# Mutating a nanobody against an MmcQ/YjbR family protein

The starting design is a 123-residue nanobody that sits against its target, an MmcQ/YjbR family DNA-binding protein from Pseudomonadota, mainly through its CDR3 loop. All structures and binding outcomes here are computed, not measured.

Target: MITRSEIFDYAEKKFDAKPDYPFEKFPHYAVLRHSDDDRWFGLVMDVAKDKLGLDGEGTVEVIDIKCHPQKVDDLKSKPGFRPAYHMNKEHWLTVVLDGSVSKDELFALLDESYELTK

Starting nanobody: EVQLVESGGGLVQAGGSLRLFCAASGFTFSSYYMAWLRQAPGKRREWVATILPSGSTLYADSVKDRFTISRDNAKNTVSLQMNSLKPEDTAIYFCARSDSDPELQRGFGFDYWGQGTQVTVSS

Backbone model:
């Protein structure tokens, strides 16, 4: 399973982006943002499974990434994907970090999110 | 293309009032949360106020009871009425479109903002 730490390492190496934690109410929610204009390209959260329509108790780690609307429509009902939690559901997609989405696929989606938010 | 164009800024004495306007185009305005942000010299941009498609409003503590955000979905405009202005309200004010839920506005989850309009409050 890919972890938030691995995502943060990837974002730092590739985009020179470090996570920040701007939410007092949600101290574990982390934002990946462009260094030059503060636009978000990723939002990492620990989310109760029932908020995502997932079976089981407790929380799961997720990342929201920006996608083209057609890709959002294509992916949002597939394993490891959900309609965006807390973000615009037309332009963003929730990726569940439970191992159902490969590291390579997730990094490709994160790259695309970075390019779309430039 | 998404465009947000602010106007109405200017110089005003402390205790005075200004009304800012934002003209929006290039998207389905009535479906989006809209906001005002501001950036004072040497400071990070900060969230000021948000208005939901329903007309419900949220304000930063620093401007609550002095500022009123409003929208006109028929004209694709957002307004900010600013009363009882203080020197610390001096900033460039930006109209913004939100990409995030209102709970996350402090994290600056906005995907487009305009060029801004300068508000200067003299003491």
């Amino acid at each position: 399973m890919i972890t938030r730490s691995e995502i943060f390492d990837y974002a730092e190496k590739k985009f020179d982006a470090k996570p920040d934690y701007p939410f007092e109410k949600f101290p574990h929610y982390a934002v990946l943002r462009h260094s030059d204009d503060d636009r978000w390209f990723g939002l990492v959260m620990d989310v109760a499974k029932d908020k995502l329509g997932l079976d089981g108790e407790g929380t799961v780690e997720v990342i929201d990434i920006k996608c083209h609307p057609q890709k959002v429509d294509d992916l949002k009902s597939k394993p490891g994907f959900r309609p965006a939690y807390h973000m615009n559901k037309e332009h963003w997609l929730t990726v569940v970090l439970d191992g159902s989405v490969s590291k390579d696929e997730l990094f490709a989606l994160l790259d695309e999110s970075y390019e779309l938010t430039k | 293309e998404v465009q947000l164009v602010e106007s109405g800024g200017g110089l005003v004495q402390a205790g005075g009032s200004l009304r800012l306007f934002c003209a929006a185009s290039g998207f389905t305005f009535s479906s989006y949360y809209m906001a005002w942000l501001r950036q004072a010299p040497g400071k990070r941009r900060e969230w000021v106020a948000t208005i939901l498609p329903s007309g419900s409003t949220l304000y930063a503590d620093s401007v609550k009871d002095r500022f009123t955000i409003s929208r006109d979905n028929a004209k694709n405009t957002v307004s900010l009425q600013m009363n009882s202005l203080k020197p610390e309200d001096t900033a460039i004010y930006f109209c913004a479109r939100s990409d995030s839920d209102p709970e996350l506005q402090r994290g600056f989850g906005f995907d487009y903002w305009g060029q801004g309009t300068q508000v200067t409050v003299s003491s």

Numbering runs sequentially along each chain, without an antibody scheme. In CDR3, D99 and D111 form salt bridges with target K66, D101 holds target H86, and L104 nestles among target F23, F26, W40 and H86. The loop's backbone hydrogen-bonds to target R33 and W40, while framework residues R45 and W113 meet the target loop around D37.

Each variant is built on the best design so far, the incumbent, and compared with it.

## Q105A/F108G/F110Y

In CDR3, Q105 has no stable target contact, F108 hydrogen-bonds through its backbone to target W40, and F110 grazes target R39. Which way does predicted binding move?

Result: Upward, making this the incumbent. A105 stays free, G108 only brushes W40, and Y110 still grazes R39. Shedding bulk at 108 may help the loop settle, but this variant cannot separate the three mutations.

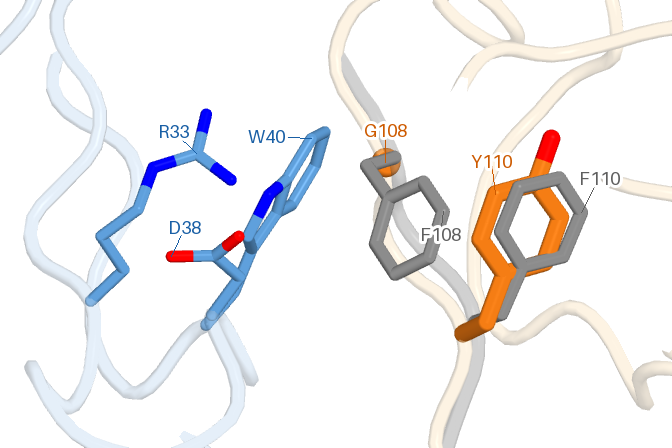
F108G and F110Y near target R33, D38 and W40, with old side chains gray, new ones orange and target residues blue. Each close-up shows one of several predicted models, with close polar atoms joined by dashes; the description keeps to bonds found in a majority of the models.

## R106P

CDR3 residue R106 makes no lasting contact with the target. Would proline here give weaker or stronger binding?

Result: Much weaker, the prediction says. The nanobody can no longer be placed reliably. Proline restricts the backbone and removes its amide hydrogen, which may distort the loop between the contacting residues L104 and G107.

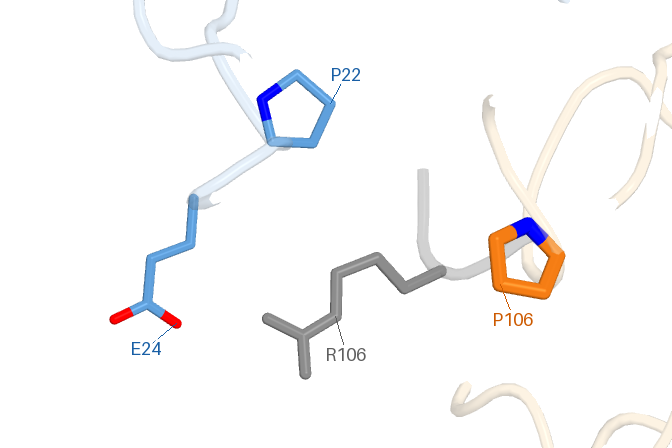
R106P overlaid on the earlier design's pose, near target P22 and E24.

## D101L/G107D/G109P

D101 rests against target H86, hydrogen-bonding through both backbone and side chain. G107's backbone bonds to target R33 and W40, and G109 skims W40. Is this variant a worse binder than the incumbent?

Result: Yes, it is predicted to bind far worse. No convincing complex emerges, and any of these CDR3 mutations could be responsible.

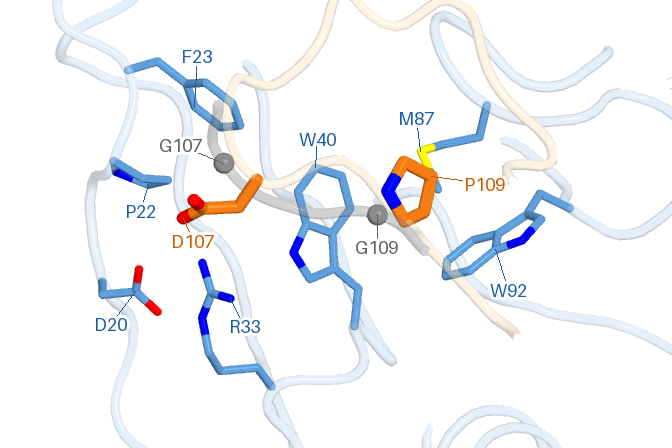
G107D and G109P overlaid on the earlier design's pose, with target residues including F23, R33 and W40.

## L58I

L58, in CDR2, has no regular partner on the target. Is the variant likely to gain or lose affinity?

Result: Likely neither; predicted affinity holds, and L58 stays. Isoleucine makes no contact either, so this conservative swap seems to go unnoticed.

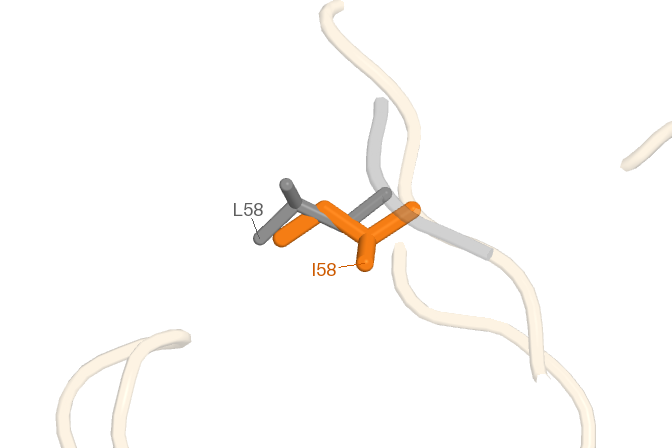
L58I, with no target residue close enough to draw.

## D101L

Now leucine alone replaces the aspartate that hydrogen-bonds to target H86. Is this version a better binder than the incumbent?

Result: No, it is computed to be far poorer. Its position on the target becomes uncertain. A larger, greasy side chain probably fits this polar site badly, and this mutation could by itself account for the triple variant's decline.

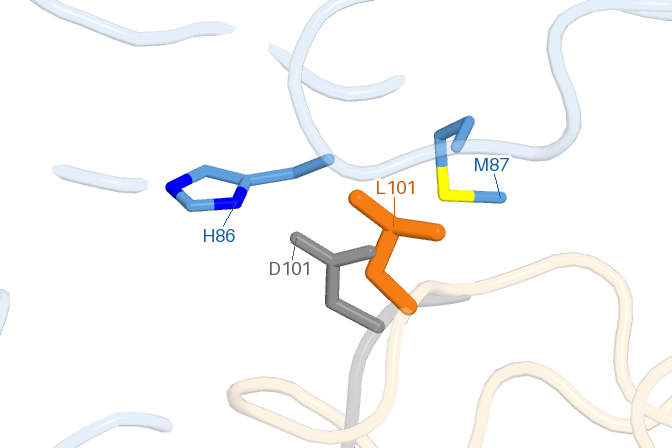
D101L beside target H86 and M87.

## G109A

This adds a methyl group to a CDR3 glycine that lightly touches target W40. Is binding tightened or loosened?

Result: Loosened, by the look of the prediction. A109 presses against W40, but binder G107 loses its backbone hydrogen bonds to target R33 and W40. The methyl apparently nudges the loop, costing more than its contact earns.

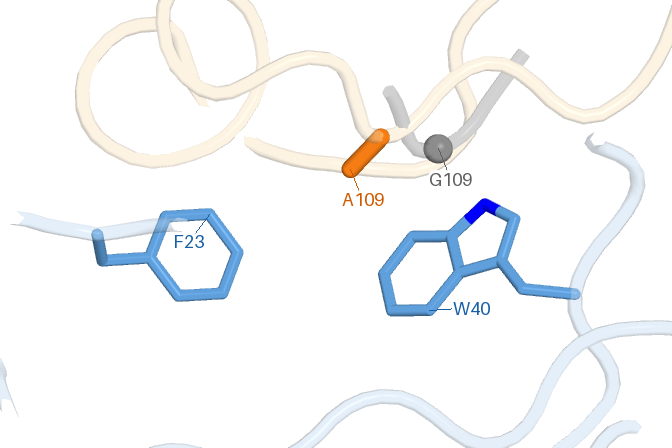
G109A beside target F23 and W40.

## D101G

Glycine removes the side chain that D101 lays against target H86. In which direction does binding go?

Result: Downward, as modelled. The backbone hydrogen bond to H86 survives, but the side-chain bond and packing disappear, suggesting that they contribute.

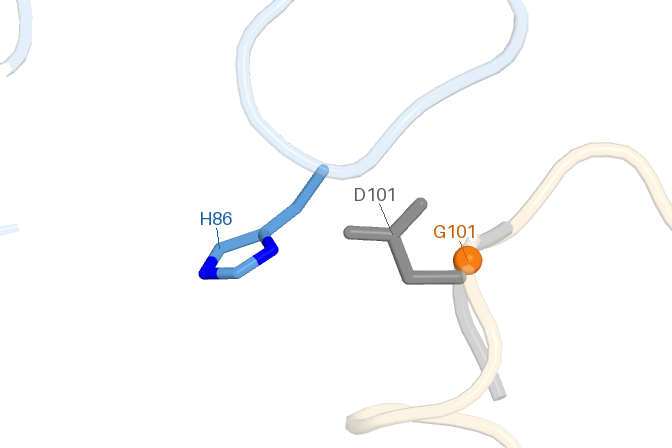
D101G beside target H86.

## D101T

Threonine puts a neutral hydroxyl where D101's carboxylate meets target H86. Should we expect weaker binding, or stronger?

Result: Weaker binding is predicted. Yet T101 keeps the same kinds of contact with H86, and binder E103 now leans on that histidine too. The contacts do not explain the drop; aspartate's charge or shape may matter.

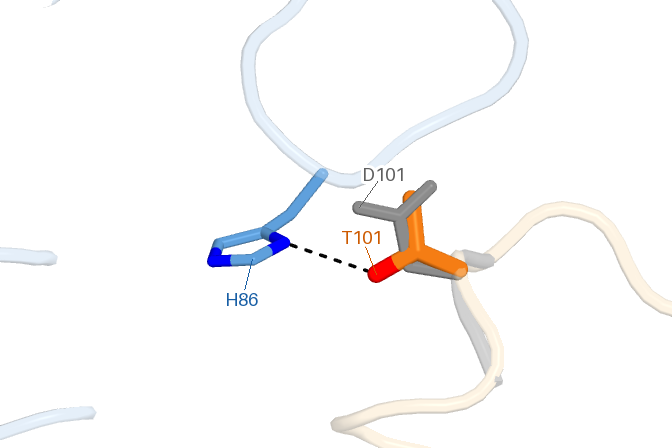
D101T beside target H86.

## G108W

The largest side chain replaces G108, which only brushes target W40. Does the variant bind worse than the incumbent?

Result: Yes, far worse in the prediction. No dependable binding arrangement is found. The loop probably lacks room for an indole ring this close to the target.

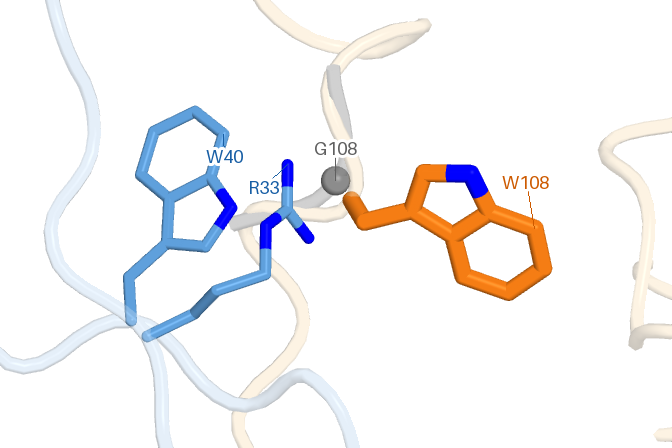
G108W beside target R33 and W40.

## P53T

P53 sits in CDR2 without a consistent target contact. Is affinity likely to rise or fall?

Result: It is predicted to rise, and the variant becomes the incumbent. T53 does not engage the target either, but binder D99 gains a hydrogen bond to target N88. Replacing the rigid proline may let the neighbouring loops adjust.

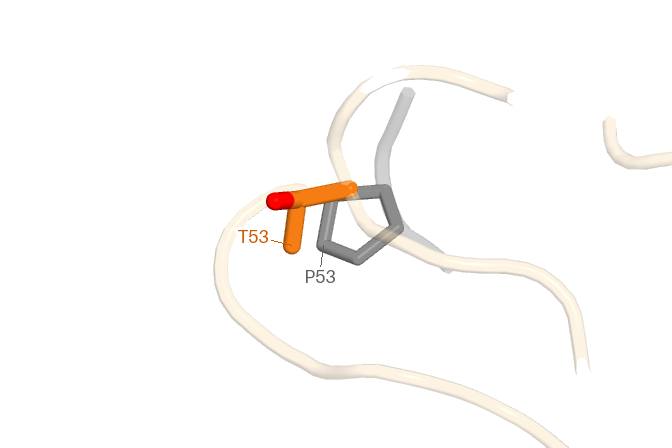
P53T, with no target residue near enough to show.

## G107W

Tryptophan replaces the CDR3 glycine whose backbone bonds to target R33 and W40. Is this the better binder?

Result: No, the two are predicted to be on par, so G107 stays. W107 gives up those bonds, instead lying against target P22 and F23 and hydrogen-bonding to P22's backbone. Binder D99 gains packing with target N88, while binder E103 leaves target F26. Gains and losses seem to cancel.

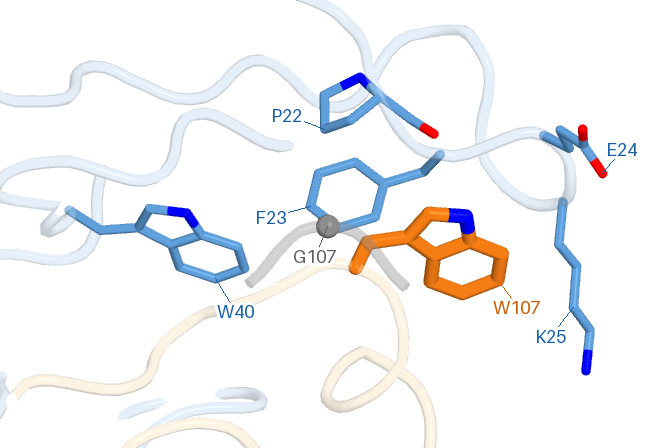
G107W among target P22, F23, E24, K25 and W40.

## D101K

Lysine reverses the charge of D101, the partner of target H86, and lengthens the side chain. Does binding tighten or loosen?

Result: It loosens sharply in the prediction, leaving no trustworthy placement. With leucine, glycine and threonine also falling short, the site appears to prefer a short acidic group and to tolerate larger replacements least.

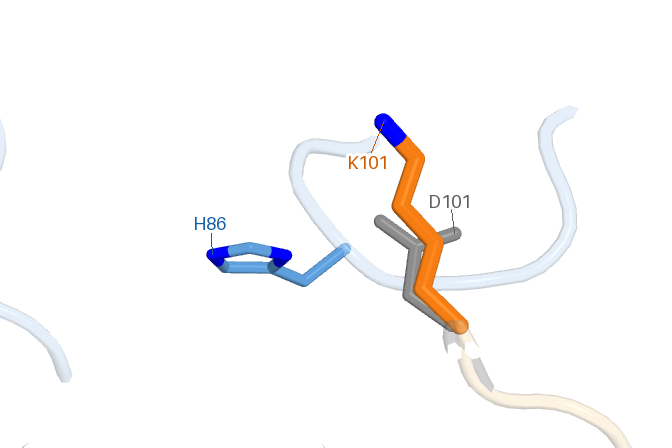
D101K beside target H86.

## Y33D

The binder's Y33, in CDR1, has no persistent contact with the target. Which way does binding move with aspartate there?

Result: Steeply upward, as computed, giving a new incumbent. D33 also stays out of contact, but binder G108 gains a backbone hydrogen bond to target W40. An indirect effect on CDR3 is plausible, though the contacts hardly explain so large a gain.

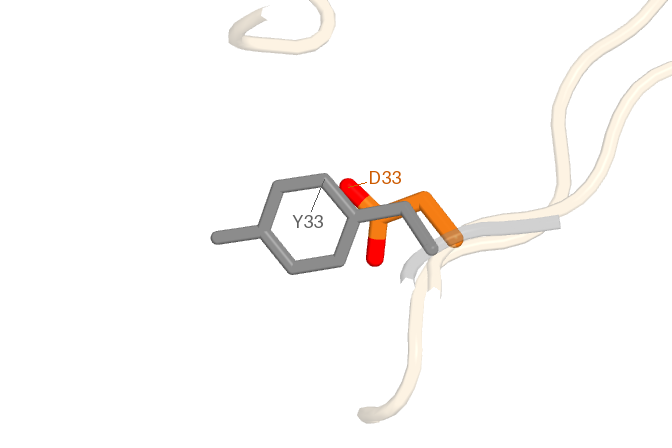
Y33D, with no target residue within drawing distance.

## D99Y/R106Y/G107S

In CDR3, D99 pairs with target K66, hydrogen-bonds to target N88 and W92, and rests on W92. R106 is unengaged, and G107 bonds to target R33 and W40. Would this variant bind more weakly or more strongly?

Result: Far more weakly, according to the prediction, with no well-defined complex. Losing D99's polar network is a likely cause, but none of these mutations is tested alone.

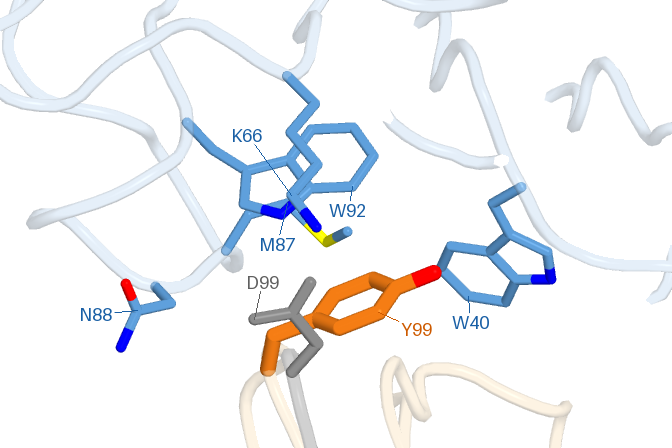
D99Y among target W40, K66, M87, N88 and W92.

## Y110F

Y110 grazes target R39, and removing its hydroxyl restores the starting CDR3 residue. Is the binder worse for it?

Result: No, it is predicted to bind better and becomes the incumbent. F110 touches R39 just as lightly, so the contacts offer no explanation. F110Y may have been a passenger in the first variant.

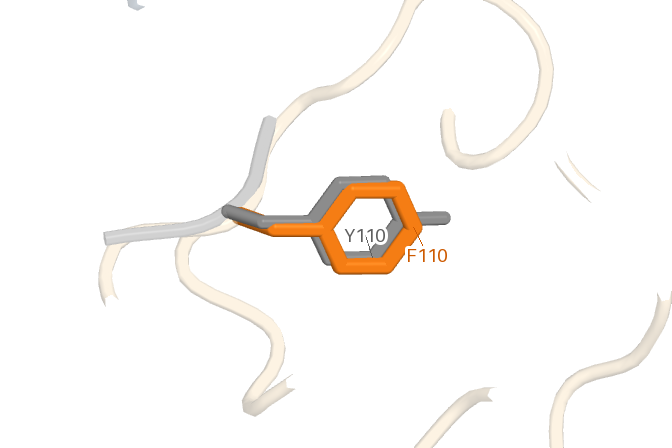
Y110F, with no target residue close enough to appear.

## G108F

G108 now hydrogen-bonds through its backbone to target W40. Is restoring the original phenylalanine likely to gain or lose affinity?

Result: A large loss is predicted. F108 nestles against target P22, F23, R33 and W40, but binder G107 loses its bonds to R33 and W40, and framework W113 loses contact with target D37. As with tryptophan here, bulk probably displaces the loop.

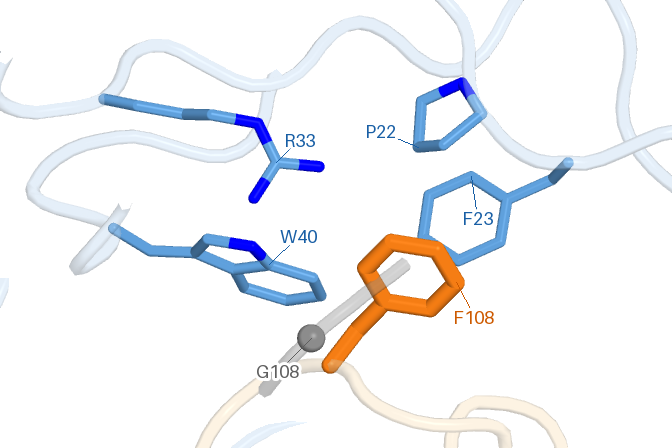
G108F among target P22, F23, R33 and W40.

## G107K

A long, positive side chain goes onto G107, whose backbone bonds to target R33 and W40. Does this version beat the incumbent?

Result: No, it is modelled as a poorer binder. K107 trades those bonds for contact with target P22 and F23. Binder D111 gains a salt bridge to target K66, but E103 and L104 lose contact with target H86 and Y29, respectively. Unlike tryptophan, lysine makes no replacement hydrogen bond, which may explain the difference.

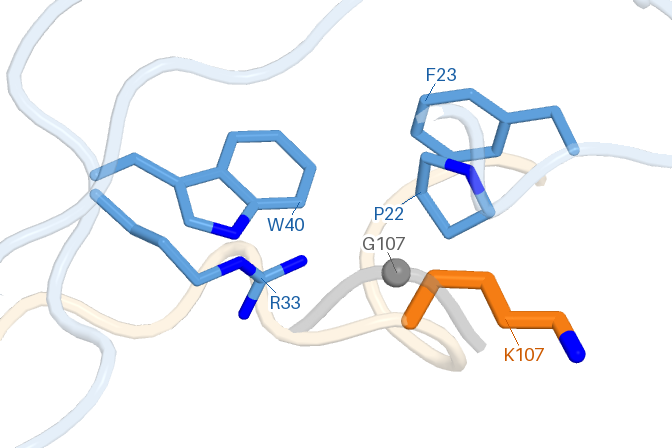
G107K among target P22, F23, R33 and W40.

## The design with Y33D/P53T/Q105A/F108G

The overall best carries these four mutations and is predicted to bind far better than the start, with a confidently modelled interface.

Final nanobody: EVQLVESGGGLVQAGGSLRLFCAASGFTFSSYDMAWLRQAPGKRREWVATILTSGSTLYADSVKDRFTISRDNAKNTVSLQMNSLKPEDTAIYFCARSDSDPELARGGGFDYWGQGTQVTVSS

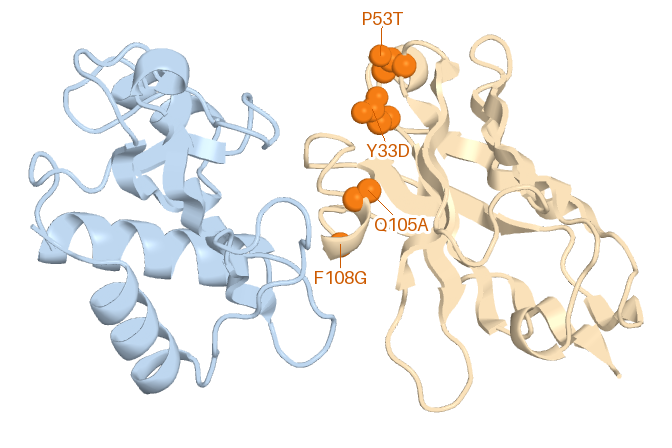
The whole final complex, with the target pale blue, the binder pale orange and side chains that differ from the start as orange spheres.

## What this target wants

The predictions favor a CDR3 with short acidic side chains at 99, facing target K66, N88 and W92, and at 101, facing target H86. The evidence is firmest at 101, where every replacement lowers predicted binding. Hydrophobic L104 fills the target's aromatic patch, while R44, R45, D111 and W113 engage target D37 to R39, though no variant tests these five positions.

The predictions also favor glycines at 107 to 109, which seem to let the backbone reach target R33 and W40. Tryptophan is tolerated at 107, but lysine there, added bulk at 108 or 109, and proline at 106 are best avoided. Extra packing does not improve predicted binding when it costs those backbone bonds.

Beyond the main contacts, the predictions prefer phenylalanine to tyrosine at binder position 110, along with aspartate at 33 and threonine at 53, both of which appear to help from outside the interface.